Mutating an antibody against a desulfoferrodoxin domain protein

An arginine sits between a tyrosine and a leucine on one strand of the target, offering a positive charge beside hydrophobic surface. The target is a desulfoferrodoxin ferrous iron-binding domain-containing protein from Roseobacteraceae, and the binder is an antibody Fv, numbered sequentially along each chain. All structures and binding effects here are computed, not measured.

Target: MRHICLTFAAVLIAGPLLAHEPEILGVRVEKSGTGLQVAVTLMHPDTGWDHYVDGWEVLDAEGNRLGYRLLHHPHVEEQPFTRSLNDLALPDGAQEIFVRAHCSVDGWNSEIFRVALEP

Starting design: VH: EVQLQESGPSLVKPSQTLSLTCSVTGVSRKHYIVNWIRKFPGNKFEYMGYILKSGITVYNPSLKSRISFTRDTSKNQFYLKLNSVTTEDTATYYCAILNEDIWGAGTTVTVSS VL: DVVMTQSPVSLPVSLGDQASISCRSSQSIVHDDDGDLLHWFLQKPGQSPKLLIYKASNRASGVPDRFSGSGSGTDFTFKISRVEAEDLGVYFCFQGTYNKFTFGGGTKLEIK

Computed backbone of the complex, before any changes:
């Protein structure tokens, strides 16, 4: 009885406080001329200039950066939000890209969002 | 009051590396972006790239193979290195925090034998 | 790459004239909900650039209302309703999309 209460309290406190990383809810990719437009939808509890998602990047399968999207301001009220990056150069024959977001406090997201490219 | 000051050599020989420092004082905001911009003879500006205080960098693709930005957050200093310079790199170099319209005075670098 | 074409290269005026400067981009610079990321700067001799108009039409702090900007997408215009001596110098448009940044070639505003 008392042991269950202590375990329950510790789990509840630790869980929400550790989930600072931006959540990538989706990525939409469109071909435009010879490049790509990549739109990324994010969820993160931005609080202001001290703690917000400040950018995201698109990587190839080898981990090389294809593009970086600076986020110019915090999104405290606009959640979730979508921002895009135009004119990404894509290596010939690429089958996939990867996206990760950057938080001003926690740095790069530990998990990378994979996007399969359609022919 | 926010101030930016560029420093470095005024003369560099071709094929050498140009190294410049931007010193930032008076910024109260925890996170900001330092932009590097140069102005050629003839009033032509070129945007070179930016570095966030966190260290994230973005470079102009035309310079990507030759340029690097670094920083020292304890000194509030931001550094530019441009490798393999030619006379076409002769310019006045600025650092700026563009979203606050704050520019250094610029430093003129001549690349000449 | 986005190419910014600015015209005229030189604009001789008399004090009190209206002045109009054009900037055209090779592709649309409207980007998401961030708007038109086209800005106008003035550089006077021996000085650093000074922001006048940001996001196509917004006057920067302290900029007189005789300065205005308009346009969207690919075609942008900067105007001075009545030129004063302190307005002389070189005007530049600058576009700043998130992975590409380009200045126009400049317009020298000078006395006839």
């Amino acid at each position: 009885m008392r042991h269950i209460c202590l375990t329950f309290a510790a789990v509840l406190i630790a869980g929400p406080l550790l989930a600072h990383e931006p959540e990538i809810l989706g990525v939409r990719v469109e071909k435009s001329g010879t490049g790509l437009q990549v739109a990324v939808t994010l969820m993160h509890p931005d609080t202001g200039w001290d703690h917000y998602v400040d950018g995201w990047e698109v990587l190839d399968a080898e981990g090389n950066r294809l593009g970086y999207r600076l986020l110019h301001h915090p999104h405290v009220e606009e959640q979730p939000f979508t921002r895009s990056l135009n004119d990404l150069a894509l290596p010939d024959g690429a089958q996939e890209i990867f996206v990760r977001a950057h938080c001003s406090v926690d740095g790069w997201n530990s998990e990378i969002f994979r996007v399969a490219l359609e022919p | 009051e926010v101030q930016l000051q560029e420093s470095g050599p005024s003369l560099v020989k071709p094929s050498q590396t140009l190294s410049l420092t931007c010193s930032v004082t008076g910024v109260s905001r925890k996170h900001y972006i330092v932009n590097w911009i140069r102005k050629f003879p003839g009033n032509k500006f070129e945007y070179m790239g930016y570095i966030l205080k966190s260290g994230i960098t973005v470079y102009n693709p035309s310079l990507k193979s030759r340029i690097s930005f670094t920083r020292d957050t304890s000194k509030n200093q931001f550094y530019l290195k441009l490798n393999s310079v030619t006379t076409e790199d002769t310019a006045t170099y600025y650092c700026a925090i563009l979203n606050e319209d704050i520019w250094g005075a610029g430093t003129t670098v001549t690349v000449s034998s | 790459d986005v190419v910014m074409t600015q015209s005229p290269v030189s604009l001789p005026v008399s004090l009190g004239d209206q002045a109009s400067i054009s900037c055209r981009s090779s592709q649309s610079i409207v980007h998401d909900d961030d708007g038109d990321l086209l800005h106008w700067f003035l550089q006077k001799p021996g000085q650093s650039p000074k922001l006048l108009i940001y996001k196509a039409s917004n006057r920067a702090s302290g900029v007189p209302d005789r300065f205005s900007g308009s346009g969207s997408g690919t075609d942008f215009t900067f105007k001075i309703s009545r030129v004063e001596a302190e307005d002389l110098g070189v005007y530049f448009c600058f576009q700043g999309t998130y992975n590409k940044f380009t200045f126009g070639g400049g317009t020298k505003l000078e006395i006839k």

That arginine, target Arg69, starts out in salt bridges with light-chain Asp32 and Asp34 of CDR-L1. The heavy-chain loops cover target Tyr68 and Leu70 and reach target Trp49. Each variant is made from, and compared with, the best design so far, called the working design.

The first variant pairs heavy-chain K30E in CDR-H1 with light-chain K100Q in CDR-L3. Lys30 grazes target Asp50, while Lys100 forms a salt bridge with target Asp87. Once these mutations are made, the predicted interaction is undermined, and both are dropped. Glu30 still grazes Asp50, and Gln100 has no stable partner. Removing positive charge near these acidic residues is a plausible cause.

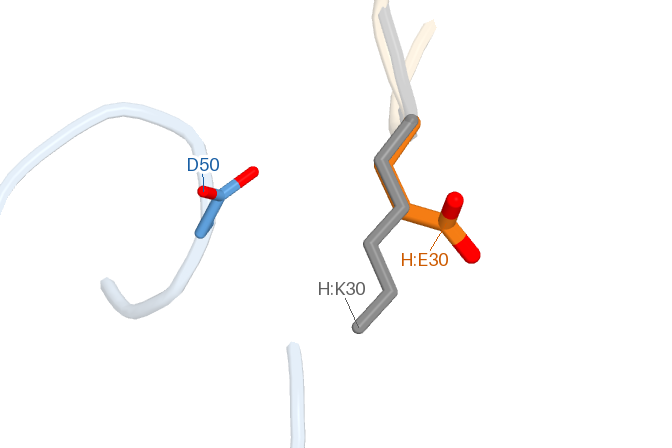
Heavy-chain K30E beside target Asp50, with the old side chain gray, the new one orange and the target's residues blue. The close-ups each come from a single predicted structure, whose polar contacts are dashed; the text counts only contacts that most of the models share.

Next come light-chain Y98H and N99D in CDR-L3. Tyr98 rests against target Arg69 and Leu85, and Asn99 brushes target Tyr68 and Leu85. The computed effect on binding is strongly favorable, and this becomes the working design. His98 keeps the tyrosine's packing and adds hydrogen bonds to target Arg69 and His72. Asp99 settles against target Gly67 and Tyr68, hydrogen-bonding to the latter's backbone. These polar contacts probably anchor the loop, though the credit cannot be divided.

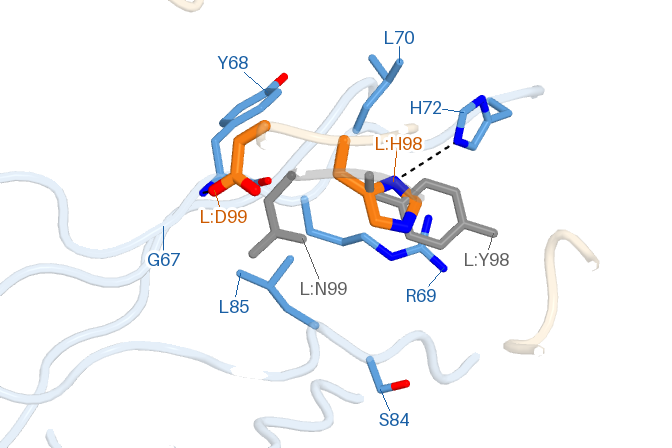
Light-chain Y98H and N99D with target Gly67, Tyr68, Arg69, His72 and Leu85.

Here heavy-chain K53Y in CDR-H2 is examined with light-chain D99N. Lys53 has no lasting contact, whereas Asp99 holds the backbone of target Tyr68. Predicted binding is diminished, so neither is kept. Tyr53 finds no partner, Asn99 only skims the target, and the antibody shifts position. An amide may accept the backbone hydrogen bond less well than a carboxylate does.

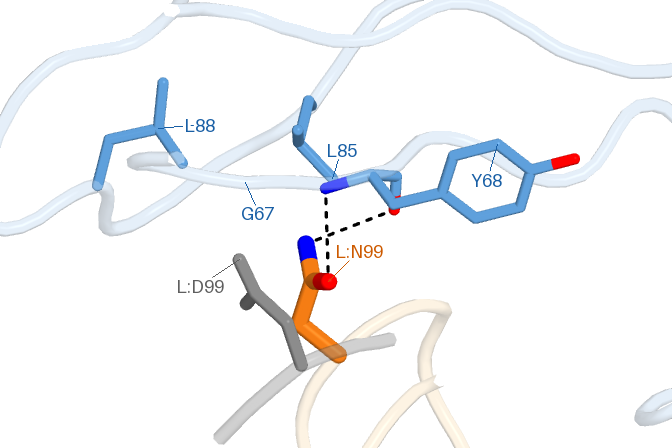
Light-chain D99N with target Gly67, Tyr68, Leu85 and Leu88.

Heavy-chain I33R and light-chain K100R each introduce an arginine. Ile33, in CDR-H1, lies against target Leu70, and Lys100 now hydrogen-bonds to the backbone of target Asp87. The prediction is a regression from the working design, which stands. Arg33 still meets Leu70, Arg100 bonds to the backbone of target Asn86 instead, and light-chain His98 leaves target Leu85. Placing a charge against leucine may be part of the cost.

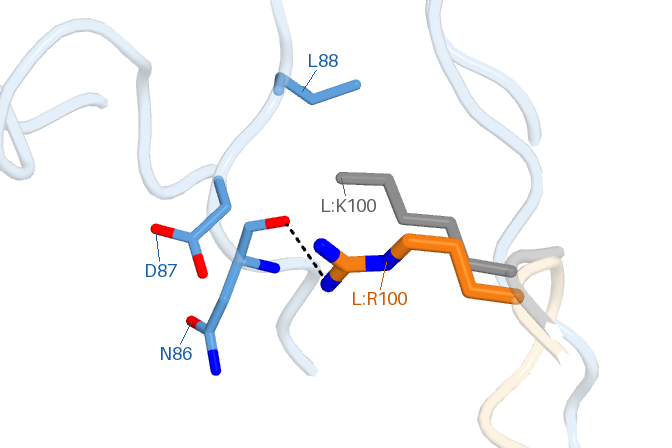
Light-chain K100R with target Asn86, Asp87 and Leu88.

Heavy-chain I33V and I56F are combined with light-chain D99N. Ile33 touches target Leu70, Ile56 in CDR-H2 nestles among target Tyr68, His102 and Trp108, and Asp99 bonds to Tyr68. With these mutations, the modelled interaction is severely undermined, and the variant is discarded. No reliable binding arrangement emerges, so crowding by the phenyl ring and loss of the aspartate's bond remain guesses.

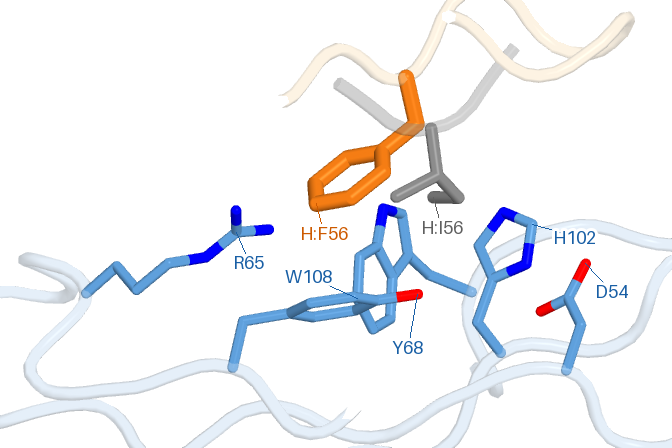
Heavy-chain I56F with target Tyr68, His102 and Trp108.

Another variant carries heavy-chain Y50H and L52I, both in CDR-H2, and light-chain H98K. Tyr50 grazes target Tyr68 and Leu70, Leu52 leans on target Asp54 and Leu70, and His98 bonds to target Arg69 and His72. The expected effect on binding is highly unfavorable, and nothing carries forward. The antibody cannot be placed with confidence, though repulsion between the lysine and Arg69 is one possible cause.

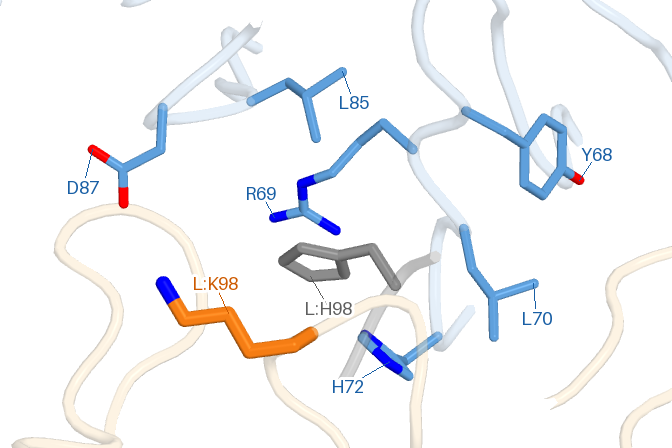
Light-chain H98K with target Arg69, His72 and Leu85.

Now light-chain D34S and D99F are examined. Asp34 forms a salt bridge with target Arg69 and touches target His72, while Asp99 sits against target Gly67 and Tyr68. Predicted binding is greatly diminished, and both are rejected. The complex is too uncertain to show new contacts, but removing these carboxylates plausibly weakens the hold on the arginine's strand.

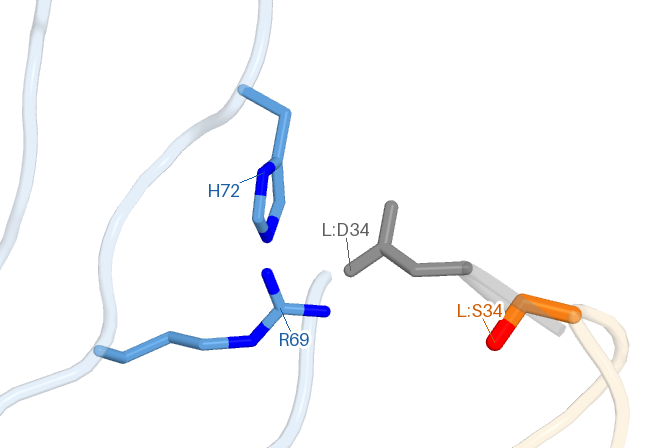
Light-chain D34S, laid onto the working design's pose, with target Arg69 and His72.

Light-chain D33Q, T97Y and D99F follow. Asp33, in CDR-L1, pairs with target Arg83, Thr97 has no regular partner, and Asp99 bonds to target Tyr68. The computed result is a large regression, leaving the working design in place. There is no trustworthy geometry to explain it. D99F, shared with the previous variant, is a suspect because a phenyl ring cannot replace a carboxylate's hydrogen bonding.

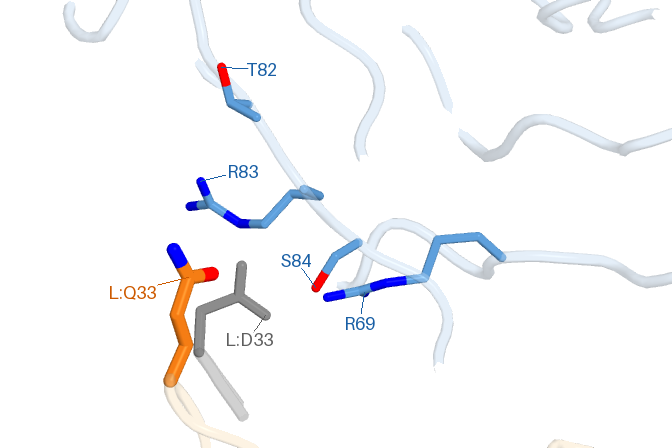
Light-chain D33Q, laid onto the working design's pose, with target Arg69, Arg83 and Ser84.

Heavy-chain L52N and V58Q and light-chain H98Q all introduce amides. Leu52 contacts target Asp54 and Leu70, Val58 in CDR-H2 contacts target Tyr68, and His98 bridges target Arg69 and His72. Once they are made, the predicted interaction is sharply weakened, and all are dropped. No dependable complex results. Polar groups may suit the Tyr68 and Leu70 surface poorly, but losing the histidine could matter as much.

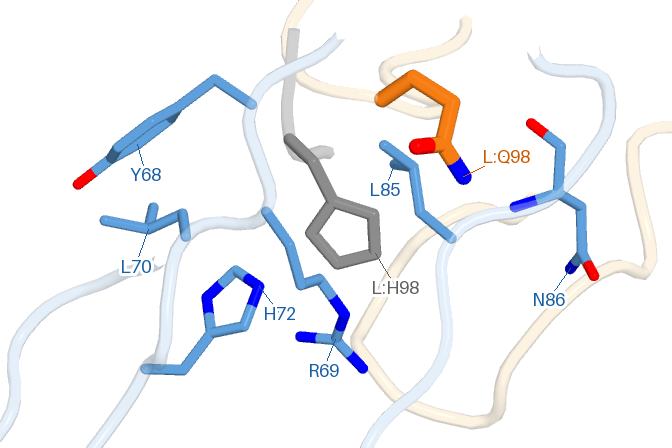
Light-chain H98Q, laid onto the working design's pose, with target Arg69, His72 and Leu85.

Light-chain G96F, H98Y and K100R all enlarge residues in CDR-L3. Gly96 makes no steady contact, His98 bonds to target Arg69 and His72, and Lys100 bonds to the backbone of target Asp87. The modelled effect on binding is unfavorable, so none is adopted. Tyr98 keeps the hydrogen bond to Arg69 but not to His72, while Phe96 and Arg100 only brush the target. The added bulk seems not to repay the lost bonds.

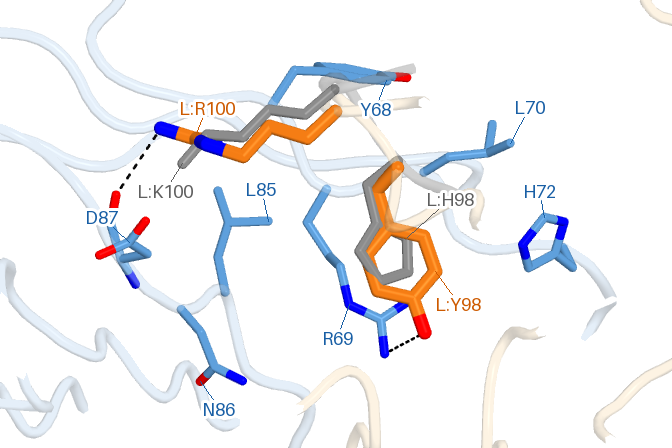
Light-chain H98Y and K100R with target Arg69, His72, Asn86 and Asp87.

Here the mutations are light-chain S28Y and D33V in CDR-L1. Ser28 has no stable contact, and Asp33 forms a salt bridge with target Arg83. Predicted binding is essentially unaffected, and the working design stays. Tyr28 remains unengaged, Val33 lies against Arg83, and heavy-chain Lys30 picks up target Trp49. The salt bridge appears dispensable, at least in this combination.

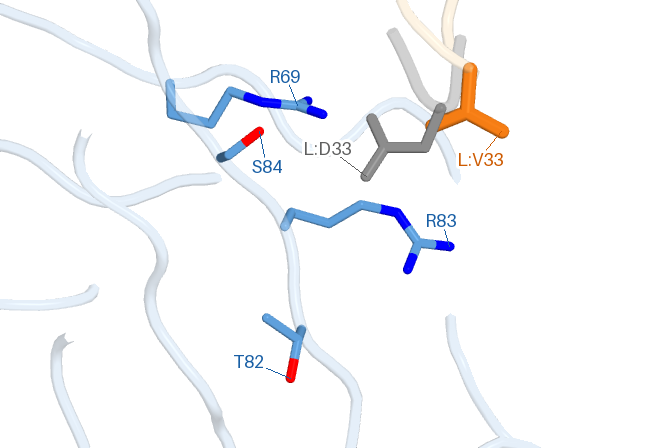
Light-chain D33V with target Arg69, Arg83 and Ser84.

Heavy-chain K30P joins light-chain H31D, in CDR-L1, and light-chain G96N. None of the old residues touches the target consistently. The prediction is an improvement on the working design, and all three carry forward. Pro30 rests on target Trp49 and Asp50, Asp31 forms a salt bridge with target Arg69, and the backbone of Asn96 hydrogen-bonds to target His72. Together these apparently outweigh the contacts that heavy-chain Leu52 and Ser54 lose with target Leu70 and Asp54.

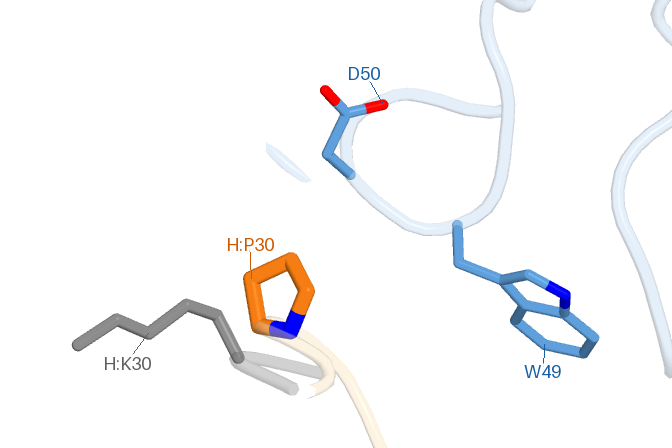
Heavy-chain K30P with target Trp49 and Asp50, the old binder laid onto the new pose.

Heavy-chain H31N and I56V both shrink side chains. His31, in CDR-H1, lies against target Asp50 and Ser104, and Ile56 against target Tyr68, His102 and Trp108. Once they are made, the predicted interaction is strengthened, giving a new working design. Asn31 hydrogen-bonds to the backbone of target Trp49, and Val56 keeps the isoleucine's partners. Heavy-chain Leu52 and Ser54 regain their lost contacts, perhaps because smaller neighbors let CDR-H2 sit closer.

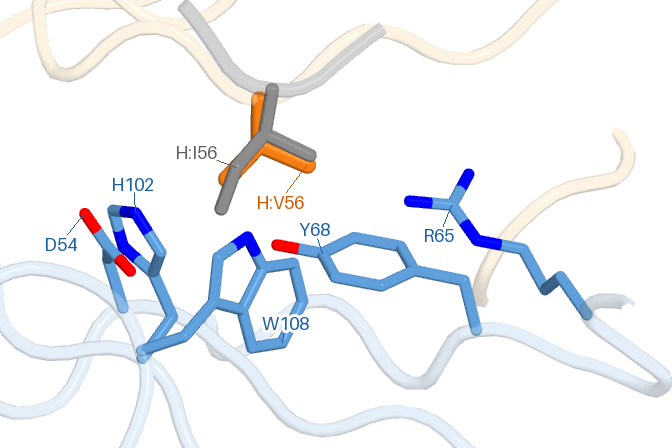
Heavy-chain I56V with target Tyr68, His102 and Trp108.

Heavy-chain R29S, in CDR-H1, is paired with light-chain N96Y. Arg29 rests on target Trp49, and the backbone of Asn96 bonds to target His72. The computed effect on binding is unfavorable, and neither is kept. Ser29 scarcely reaches Trp49, Tyr96 has no steady contact, and heavy-chain Asn31 trades its bond to Trp49 for target Tyr52 and Asp54. A looser hold on either Trp49 or His72 could be responsible.

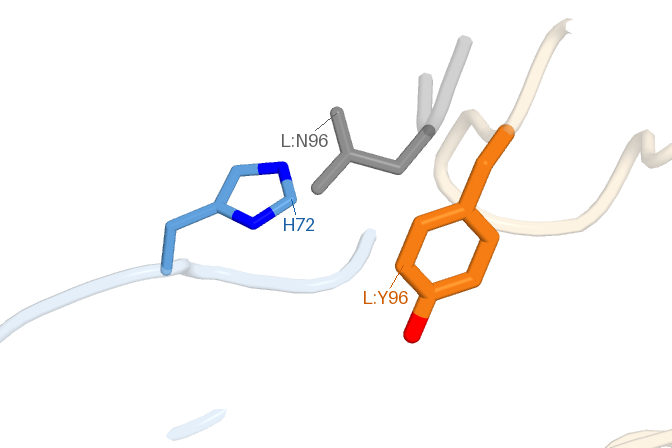
Light-chain N96Y with target His72.

The best design overall carries heavy-chain K30P, H31N and I56V with light-chain H31D, G96N, Y98H and N99D. It is predicted to bind far better than the start, with a confidently modelled interface.

Final design: VH: EVQLQESGPSLVKPSQTLSLTCSVTGVSRPNYIVNWIRKFPGNKFEYMGYILKSGVTVYNPSLKSRISFTRDTSKNQFYLKLNSVTTEDTATYYCAILNEDIWGAGTTVTVSS VL: DVVMTQSPVSLPVSLGDQASISCRSSQSIVDDDDGDLLHWFLQKPGQSPKLLIYKASNRASGVPDRFSGSGSGTDFTFKISRVEAEDLGVYFCFQNTHDKFTFGGGTKLEIK

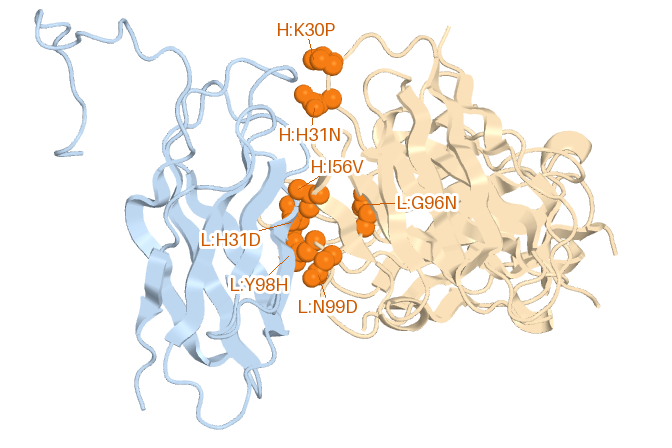
The whole final complex, with the target pale blue, the binder pale orange and side chains that differ from the start as orange spheres.

The predictions favor acidic and hydrogen-bonding residues around target Arg69: light-chain Asp31 and Asp32 for salt bridges, His98 for a hydrogen bond, and Asp99 for the neighboring backbone. Light-chain Asn96 reaches target His72, while light-chain position 33 can tolerate valine. Over target Tyr68 and Leu70, they favor hydrophobic packing from heavy-chain Ile33, Tyr50, Leu52, Val56 and Val58. At target Trp49, they favor packing from heavy-chain Arg29 and Pro30, with a small polar residue, Asn31, alongside.

The modelled results argue against replacing light-chain His98, Asp99 or Lys100, placing aromatic rings at light-chain 96 or heavy-chain 56, and bringing charged or polar groups into the hydrophobic patch. Since every variant changes several residues, each single-position preference remains an inference.